An aspartate stands in a loop of 5-formyltetrahydrofolate cyclo-ligase from Fenollaria sporofastidiosus, placing a negative charge beside a surface rich in isoleucine and phenylalanine. A 63-residue minibinder covers this site with two helices and the loop between them. All structures and binding outcomes here are computational estimates, and none has been measured.

The target sequence is: MMAFASFGTEVNTHDFIKTSLASGKRIILPISIKEDRSLFLQEIKSFDELKKGTYGILEPEMKENFDRSKLDLVIVPGVAFDHRGYRMGYGGGYYDRFLSSLDKRTKIIAINFEELYVYRVIISRFDMKVPVLITDRKIRNFQRRTL

The starting binder, which is the initial running best, is: MKKYIPPERRLELRQQGIHSALLLTVEQLDNGGDLYGEAFERAIDEELRKYPDRIEEEDRQLN

Predicted structure:
């Protein structure tokens, strides 16, 4: 599965990553590539492989780009999410571009604090919706509310 | 249940809830569960209720 190494005021993912590795799960973490605003996908075997990258965020070394068609689950960060499932990112469109490239069988789940679930996020026409958001209060499925 | 929860402990409970929900998500994925299904939604909602961070309404619960 793909996760993210949280920083700042984000939901903390570090213990989740450590627990998942200890239970034998394959963990893939993104590395931001500024030149084309893409994500390089690096599998890790230990949390200790992470070092601060160019954005001050914990990142693994780039060794071999993981085949994204083999991802079964992607855990998605964001600054805020709205009632439609749109997210406010950190800029650059890294996750919007990445999510649009995923196999439709790959499950996508976003996480955030409930206070950052807002009425409306400003979007462009290339912004991607997430299908499911889990907060500290509830889960929301944005796919089921229509026919 | 607690009548007052300090801000730092509220943050801990909120993070514990999401952490536990993520662990349940992985378990459902391993068992071939539908992560977009209603049964998964109910399981996550129930799990999140185990980590209340509210002051007065923790015993009533139910949202």
């Amino acid at each position: 599965m793909m996760a993210f190494a949280s920083f700042g005021t984000e939901v903390n993912t570090h213990d989740f990553i450590k627990t998942s590795l200890a239970s034998g799960k394959r963990i893939i973490l993104p590395i931001s590539i500024k030149e084309d605003r893409s994500l390089f996908l690096q599998e890790i075997k230990s949390f200790d492989e992470l070092k601060k990258g160019t954005y001050g965020i914990l990142e693994p070394e780039m060794k071999e780009n993981f085949d994204r068609s083999k991802l079964d689950l992607v855990i998605v960060p964001g600054v805020a999410f709205d009632h439609r499932g749109y997210r406010m990112g950190y800029g650059g469109g890294y996750y919007d571009r990445f999510l649009s490239s995923l196999d439709k069988r790959t499950k996508i789940i976003a996480i955030n604090f409930e206070e950052l679930y807002v009425y409306r996020v400003i979007i462009s026409r290339f912004d991607m919706k997430v299908p499911v958001l889990i907060t500290d209060r509830k889960i929301r499925n944005f796919q089921r509310r229509t026919l | 249940m607690k009548k007052y929860i300090p801000p730092e402990r509220r943050l801990e409970l909120r993070q514990q809830g999401i952490h536990s929900a993520l662990l349940l998500t992985v378990e459902q994925l391993d068992n071939g569960g539908d992560l977009y299904g209603e049964a998964f939604e109910r399981a996550i909602d129930e799990e999140l209720r185990k980590y209340p961070d509210r002051i007065e309404e923790e015993d009533r619960q139910l949202n």

The first candidate carries Y36F, and the predicted verdict is that it destabilizes binding. In the binder's connecting loop, Tyr36 lies against the target's Lys107, Pro131, Val132 and Gln143 and hydrogen bonds to the backbone of Ile108. Phenylalanine loses all of these, keeping only a bond from its own backbone to target Arg144. The missing hydroxyl probably serves to anchor the ring.

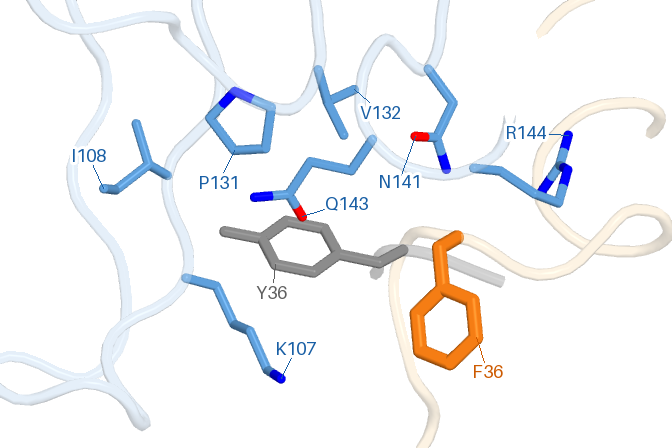
Y36F, with the old side chain gray, the new one orange, and target residues including Lys107, Ile108 and Arg144 blue. Each close-up shows one of several predicted models, with close polar atoms joined by dashes; the text counts only contacts that most of the models share.

Swapping in I18D is expected to leave a far weaker binder. Ile18, on the binder's first helix, nestles among the target's Val11, Ile111, Phe113, Thr135 and Asp136, the loop aspartate. The new side chain bonds to the backbone of Asp136 but loses Ile111, Phe113 and Thr135. Putting a carboxylate in a largely nonpolar pocket, next to another negative charge, is the likely cost.

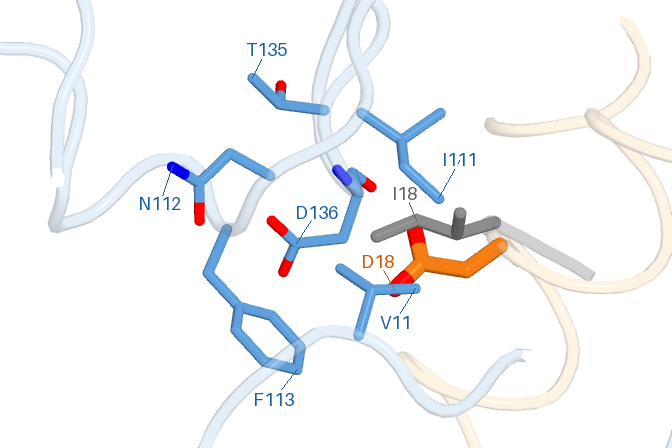
I18D among target Val11, Ile111, Phe113 and Asp136.

The binder with R14A, E38D and D45N roughly matches the running best in the prediction, and is not kept. Binder Ala14 still touches target Phe113 and Asp136 but gives up arginine's salt bridges to Glu115 and Asp136. On the second helix, Asp38 gains a salt bridge to target Arg144, and Asn45 preserves the bond to the backbone of target Ile139. Either the lost bridges matter little or the other mutations compensate.

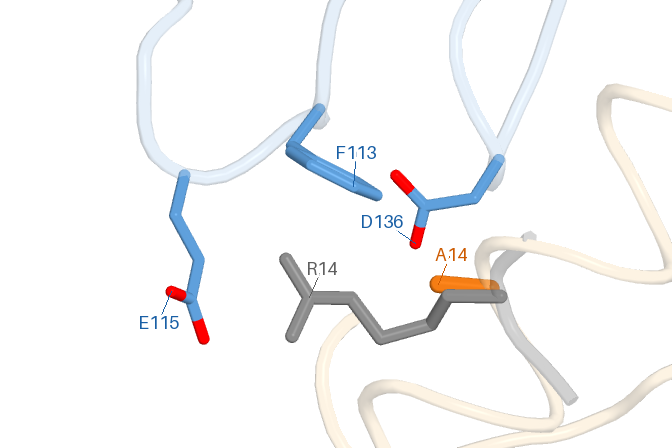
R14A beside target Phe113, Glu115 and Asp136.

Binding is next modelled for L48N, which hurts it greatly. Leu48, on the binder's second helix, rests against target Asp136 and Lys138. Asparagine leaves Asp136 and bonds to the backbone of target Ile139. The whole binder shifts, and its Tyr36 loses the bond to target Ile108, suggesting that leucine helps seat even distant parts of the interface.

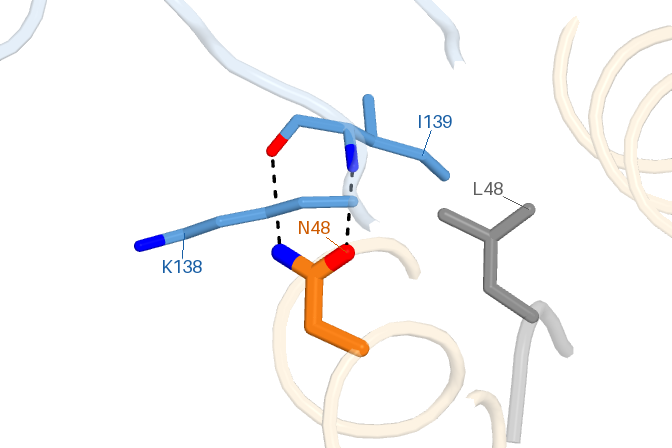
L48N near target Lys138 and Ile139, with the old binder laid onto the new pose.

For the combination of R14L, I18A and L22V, the computed verdict is strongly destabilizing. Of the target residues around binder position 18, alanine reaches only Val11. Binder Val22 keeps target Phe16 and Ile111 but loses Ile75, and binder Leu14 cannot form arginine's salt bridges. An underfilled hydrophobic interface is a reasonable explanation, although the mutations cannot be judged separately.

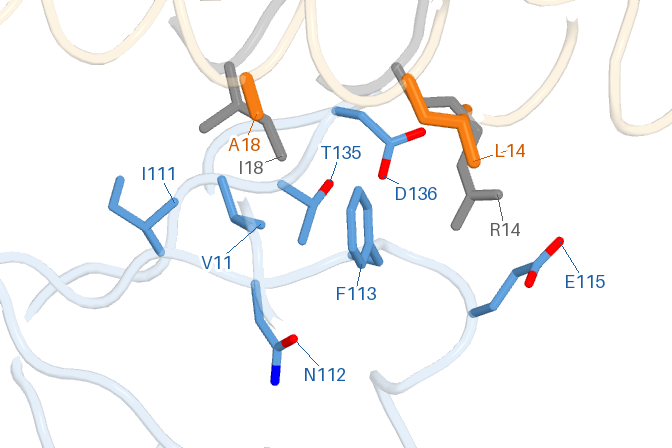
I18A and R14L with target Val11, Ile111, Phe113, Glu115 and Asp136.

Introducing E41Y is predicted to give a weaker binder. Glu41, on the binder's second helix, hydrogen bonds to target Asn141 and pairs with Arg144. Tyrosine keeps the hydrogen bond and adds contact with target Val132, but the salt bridge goes, as do the backbone bonds from binder Tyr36 to Asn141 and Arg144. The glutamate may organize this polar network in a way the ring cannot.

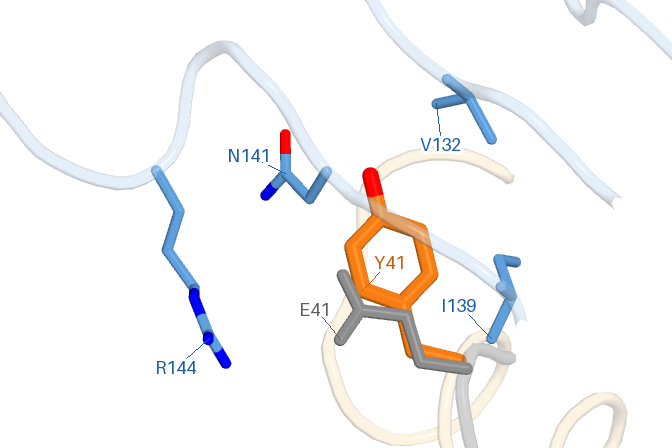
E41Y with target Val132, Ile139, Asn141 and Arg144.

The candidate with I18L, L48D and R54D is computed to underperform the running best by a wide margin. It cannot be placed reliably on the target, so there are no new contacts to interpret. Previously, binder Ile18 and Leu48 both touched target Asp136, and binder Arg54 lay against target Arg137. Repulsion between the new Asp48 and the target's aspartate is possible but conjectural.

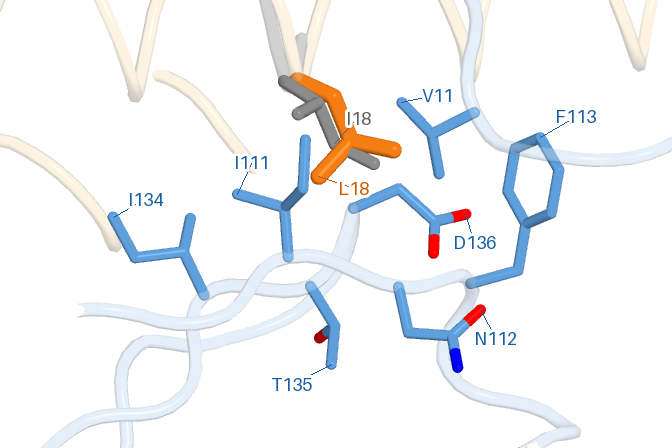
I18L with target Val11, Ile111, Phe113, Ile134 and Asp136.

Binding is estimated for L23Q, L29K and D53R, which together neither help nor hurt appreciably and are set aside. Binder Gln23 only grazes target Phe16, where leucine sat firmly. Binder Lys29 keeps leucine's contacts with target Asp72 and Leu73 and adds a salt bridge to Asp72. Binder Asp53 was attracted to target Arg137 and repelled by Asp136, and arginine reverses that arrangement. Gains and losses may cancel.

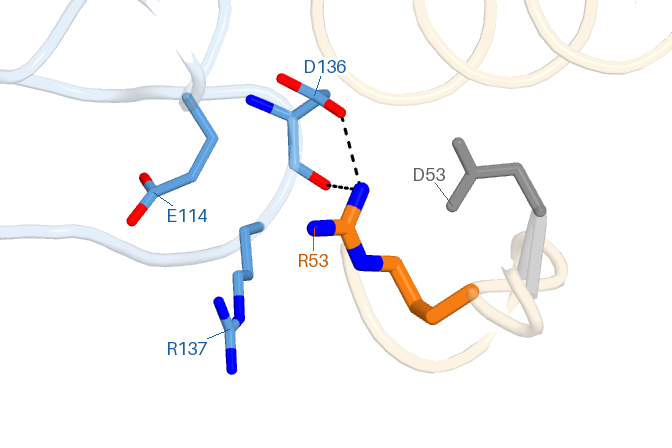
D53R near target Glu114, Asp136 and Arg137.

With R14N, G37S and L48G, the predicted verdict is a large loss of binding. Binder Asn14 stays against target Phe113 and Asp136 without the salt bridges, and binder Ser37, like the glycine before it, hardly meets target Arg144. Binder Gly48 has no side chain to replace leucine's contacts with target Asp136 and Lys138, and may also loosen the helix. Given L48N, it is the leading suspect, though it is not isolated here.

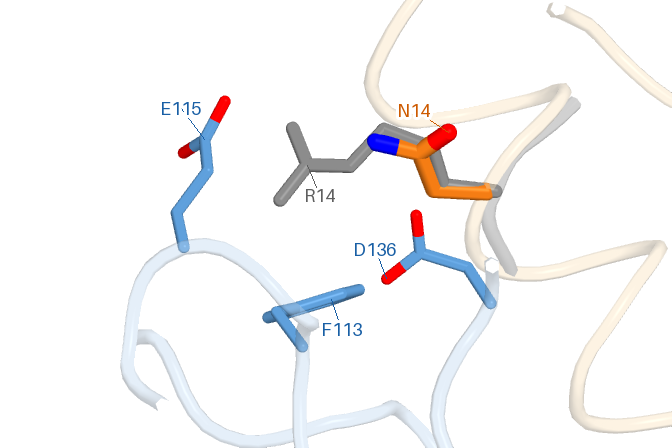
R14N with target Phe113, Glu115 and Asp136.

Swapping in R14N, T25V and L29K is expected to make a stronger binder, and this candidate becomes the running best. Binder Asn14 trades arginine's salt bridges for a hydrogen bond to target Asp136. Binder Val25 settles on target Ile109, which threonine only brushed, plausibly because a methyl suits this nonpolar strand better than a hydroxyl. Binder Lys29 adds a salt bridge to target Asp72 and a contact with Met1. Only T25V is new, but the other two appeared in different company, so the credit belongs to the set.

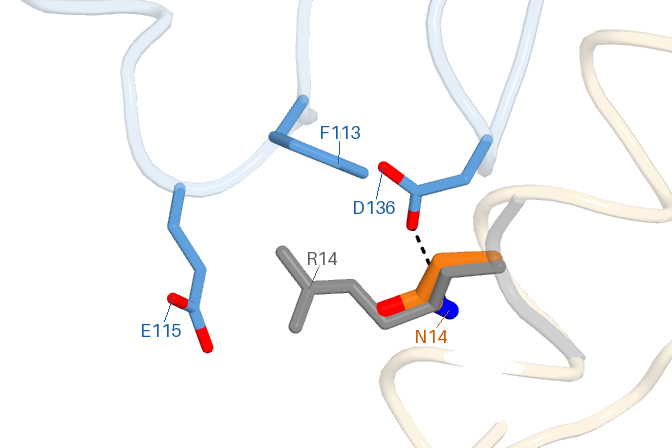
R14N beside the target's Phe113, Glu115 and Asp136.

Built on this new background, the binder with L23E, V25I and D30N underperforms the running best in the model. Binder Ile25 extends to target Ile75 and Ile134, yet binder Ile18 loses touch with target Ile111. Binder Glu23 exchanges leucine's contact with target Phe16 for a hydrogen bond to Thr19, and binder Asn30 forfeits the salt bridge to target Lys25. The added bulk apparently fails to repay these losses.

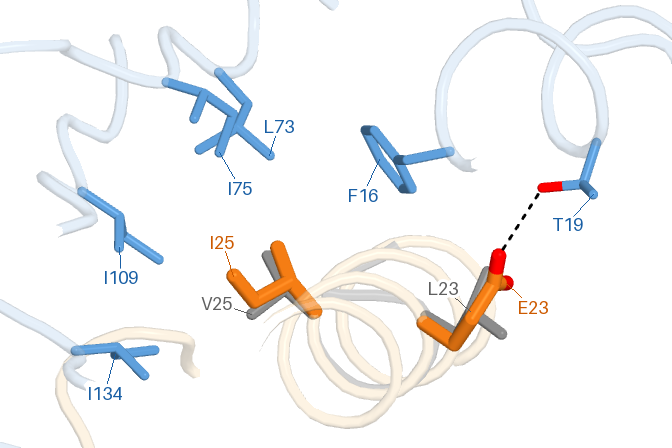
V25I and L23E with target Phe16, Thr19, Ile75, Ile109 and Ile134.

Binding is computed for Q15N, which makes little difference, so the running best stands. Like glutamine at this first-helix position, asparagine bonds to the backbone of target Asn12 and touches Phe113, so either amide seems to serve. The bond from binder Asn14 to target Asp136 disappears without evident cost.

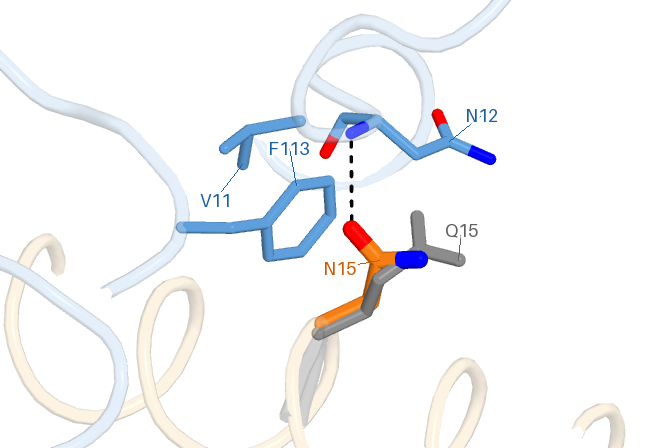
Q15N with target Val11, Asn12 and Phe113.

For A21R, the modelled verdict is severely destabilizing for binding. Ala21, on the binder's first helix, scarcely reaches target Ile134. Arginine presses against Ile134 and Asp136 and bonds to the target backbone at Thr135 and Asp136. Meanwhile the binder's Ile44 loses Ile134, its Leu48 loses Asp136, and its Asn14 loses its hydrogen bond. The long, charged side chain seems to make its contacts by crowding out its neighbours.

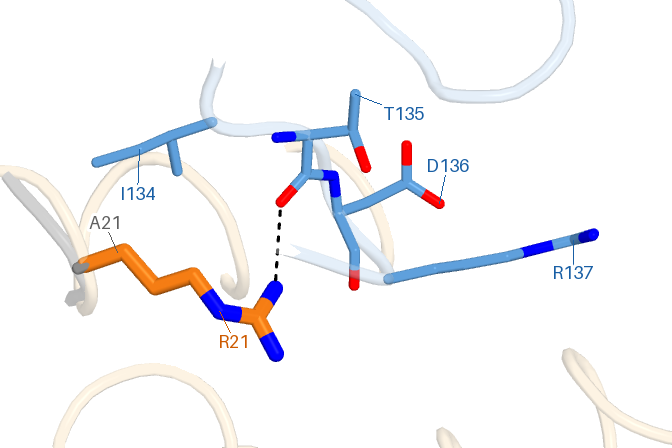
A21R with target Ile134, Thr135, Asp136 and Arg137.

Substituting L48I, E56R and N63S is predicted to leave the binder weaker. Its Ile48 touches target Asp136, Arg137 and Lys138, just as leucine does in the running best. Its Arg56 meets target Arg137, which glutamate only skimmed, while its terminal residue 63 remains without lasting contact. The binder's Asn14 loses its hydrogen bond, but that was harmless with Q15N, so the contacts do not clearly explain the result. Isoleucine's lower helix propensity or the neighbouring positive charges could contribute.

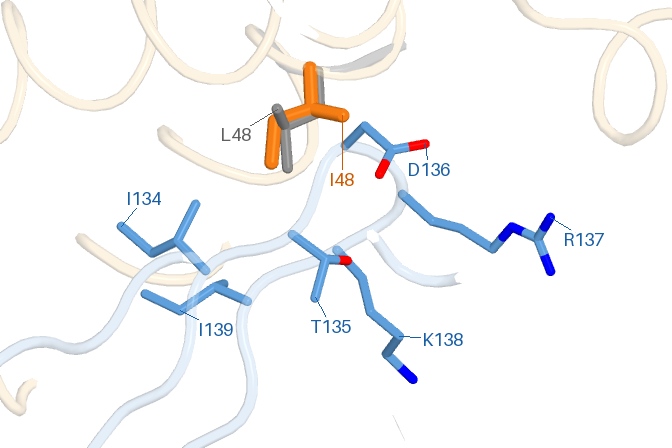
L48I beside the target stretch from Ile134 to Ile139.

The binder with I44V is expected to match the running best, and the mutation is not carried forward. On the second helix, valine touches the same target residues as isoleucine, Ile134 and Ile139. The extra carbon appears dispensable while those nonpolar contacts remain.

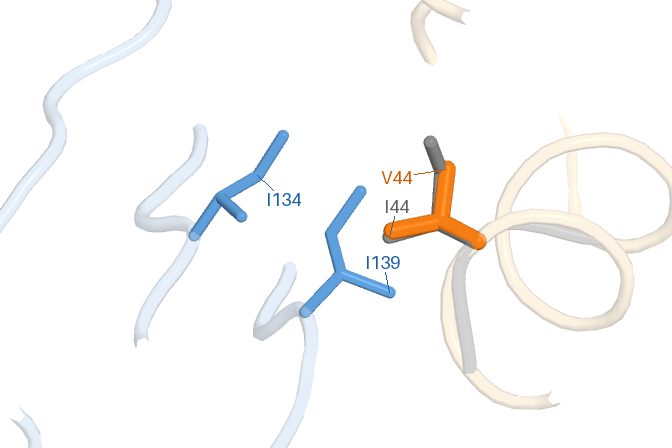
I44V with target Ile134 and Ile139.

Binding is evaluated for P52I, which is predicted to help and joins the running best. Pro52, in the binder's second helix, has no persistent contact with the target, whereas isoleucine lies against target Arg137. The gain may come from contact with the arginine's aliphatic portion, from removing a proline that disturbs helical hydrogen bonding, or from both.

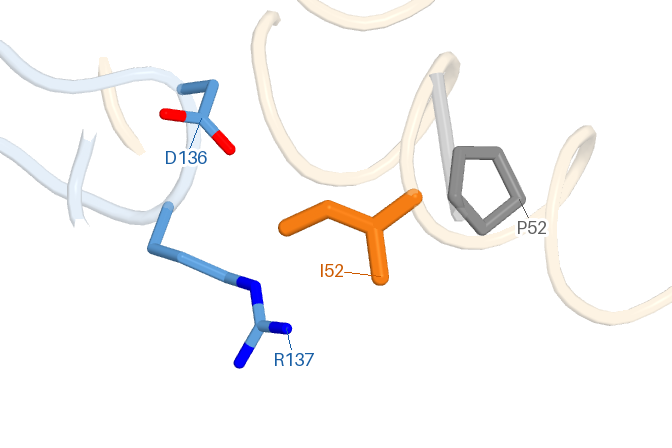
P52I with target Asp136 and Arg137.

The overall best design carries R14N, T25V, L29K and P52I. Its interface is modelled with confidence, and it is predicted to bind far better than the starting binder.

Its sequence is: MKKYIPPERRLELNQQGIHSALLLVVEQKDNGGDLYGEAFERAIDEELRKYIDRIEEEDRQLN

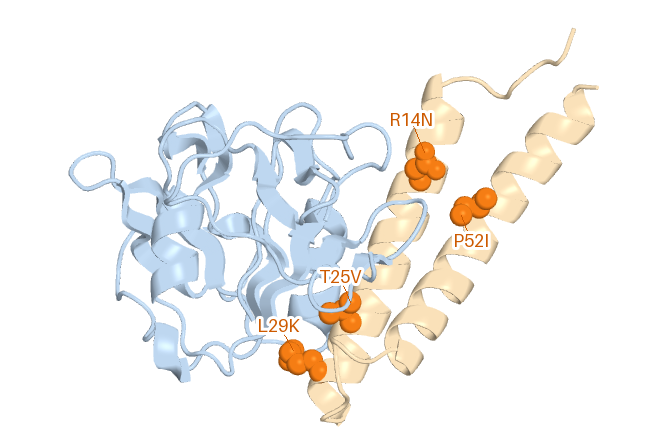
The final complex, with the target pale blue, the binder pale orange, and side chains that differ from the start as orange spheres.

Against this target, the predictions favor a hydrophobic face on the binder's first helix, with Ile18 between target Val11, Ile111 and Phe113, Leu22 on target Phe16 and Ile75, and Val25 on target Ile109. In the binder's loop they favor Tyr36, whose hydroxyl reaches the target backbone. On the second helix they favor Glu41 opposite target Asn141 and Arg144, isoleucine or valine at 44, leucine at 48, and isoleucine over proline at 52. Around the rim, the best design pairs its Lys29 with target Asp72 and its Asp30 with target Lys25, and has amides at 14 and 15, though none of these is shown to be essential alone.

The predictions disfavor an acid at binder position 18, arginine in place of the small Ala21, and the loss of the hydroxyl at 36 or the glutamate at 41. Every candidate that replaces binder Ile18 or Leu48, alone or in combination, is predicted to bind less well, so these two nonpolar side chains flanking the target's Asp136 are the first to preserve.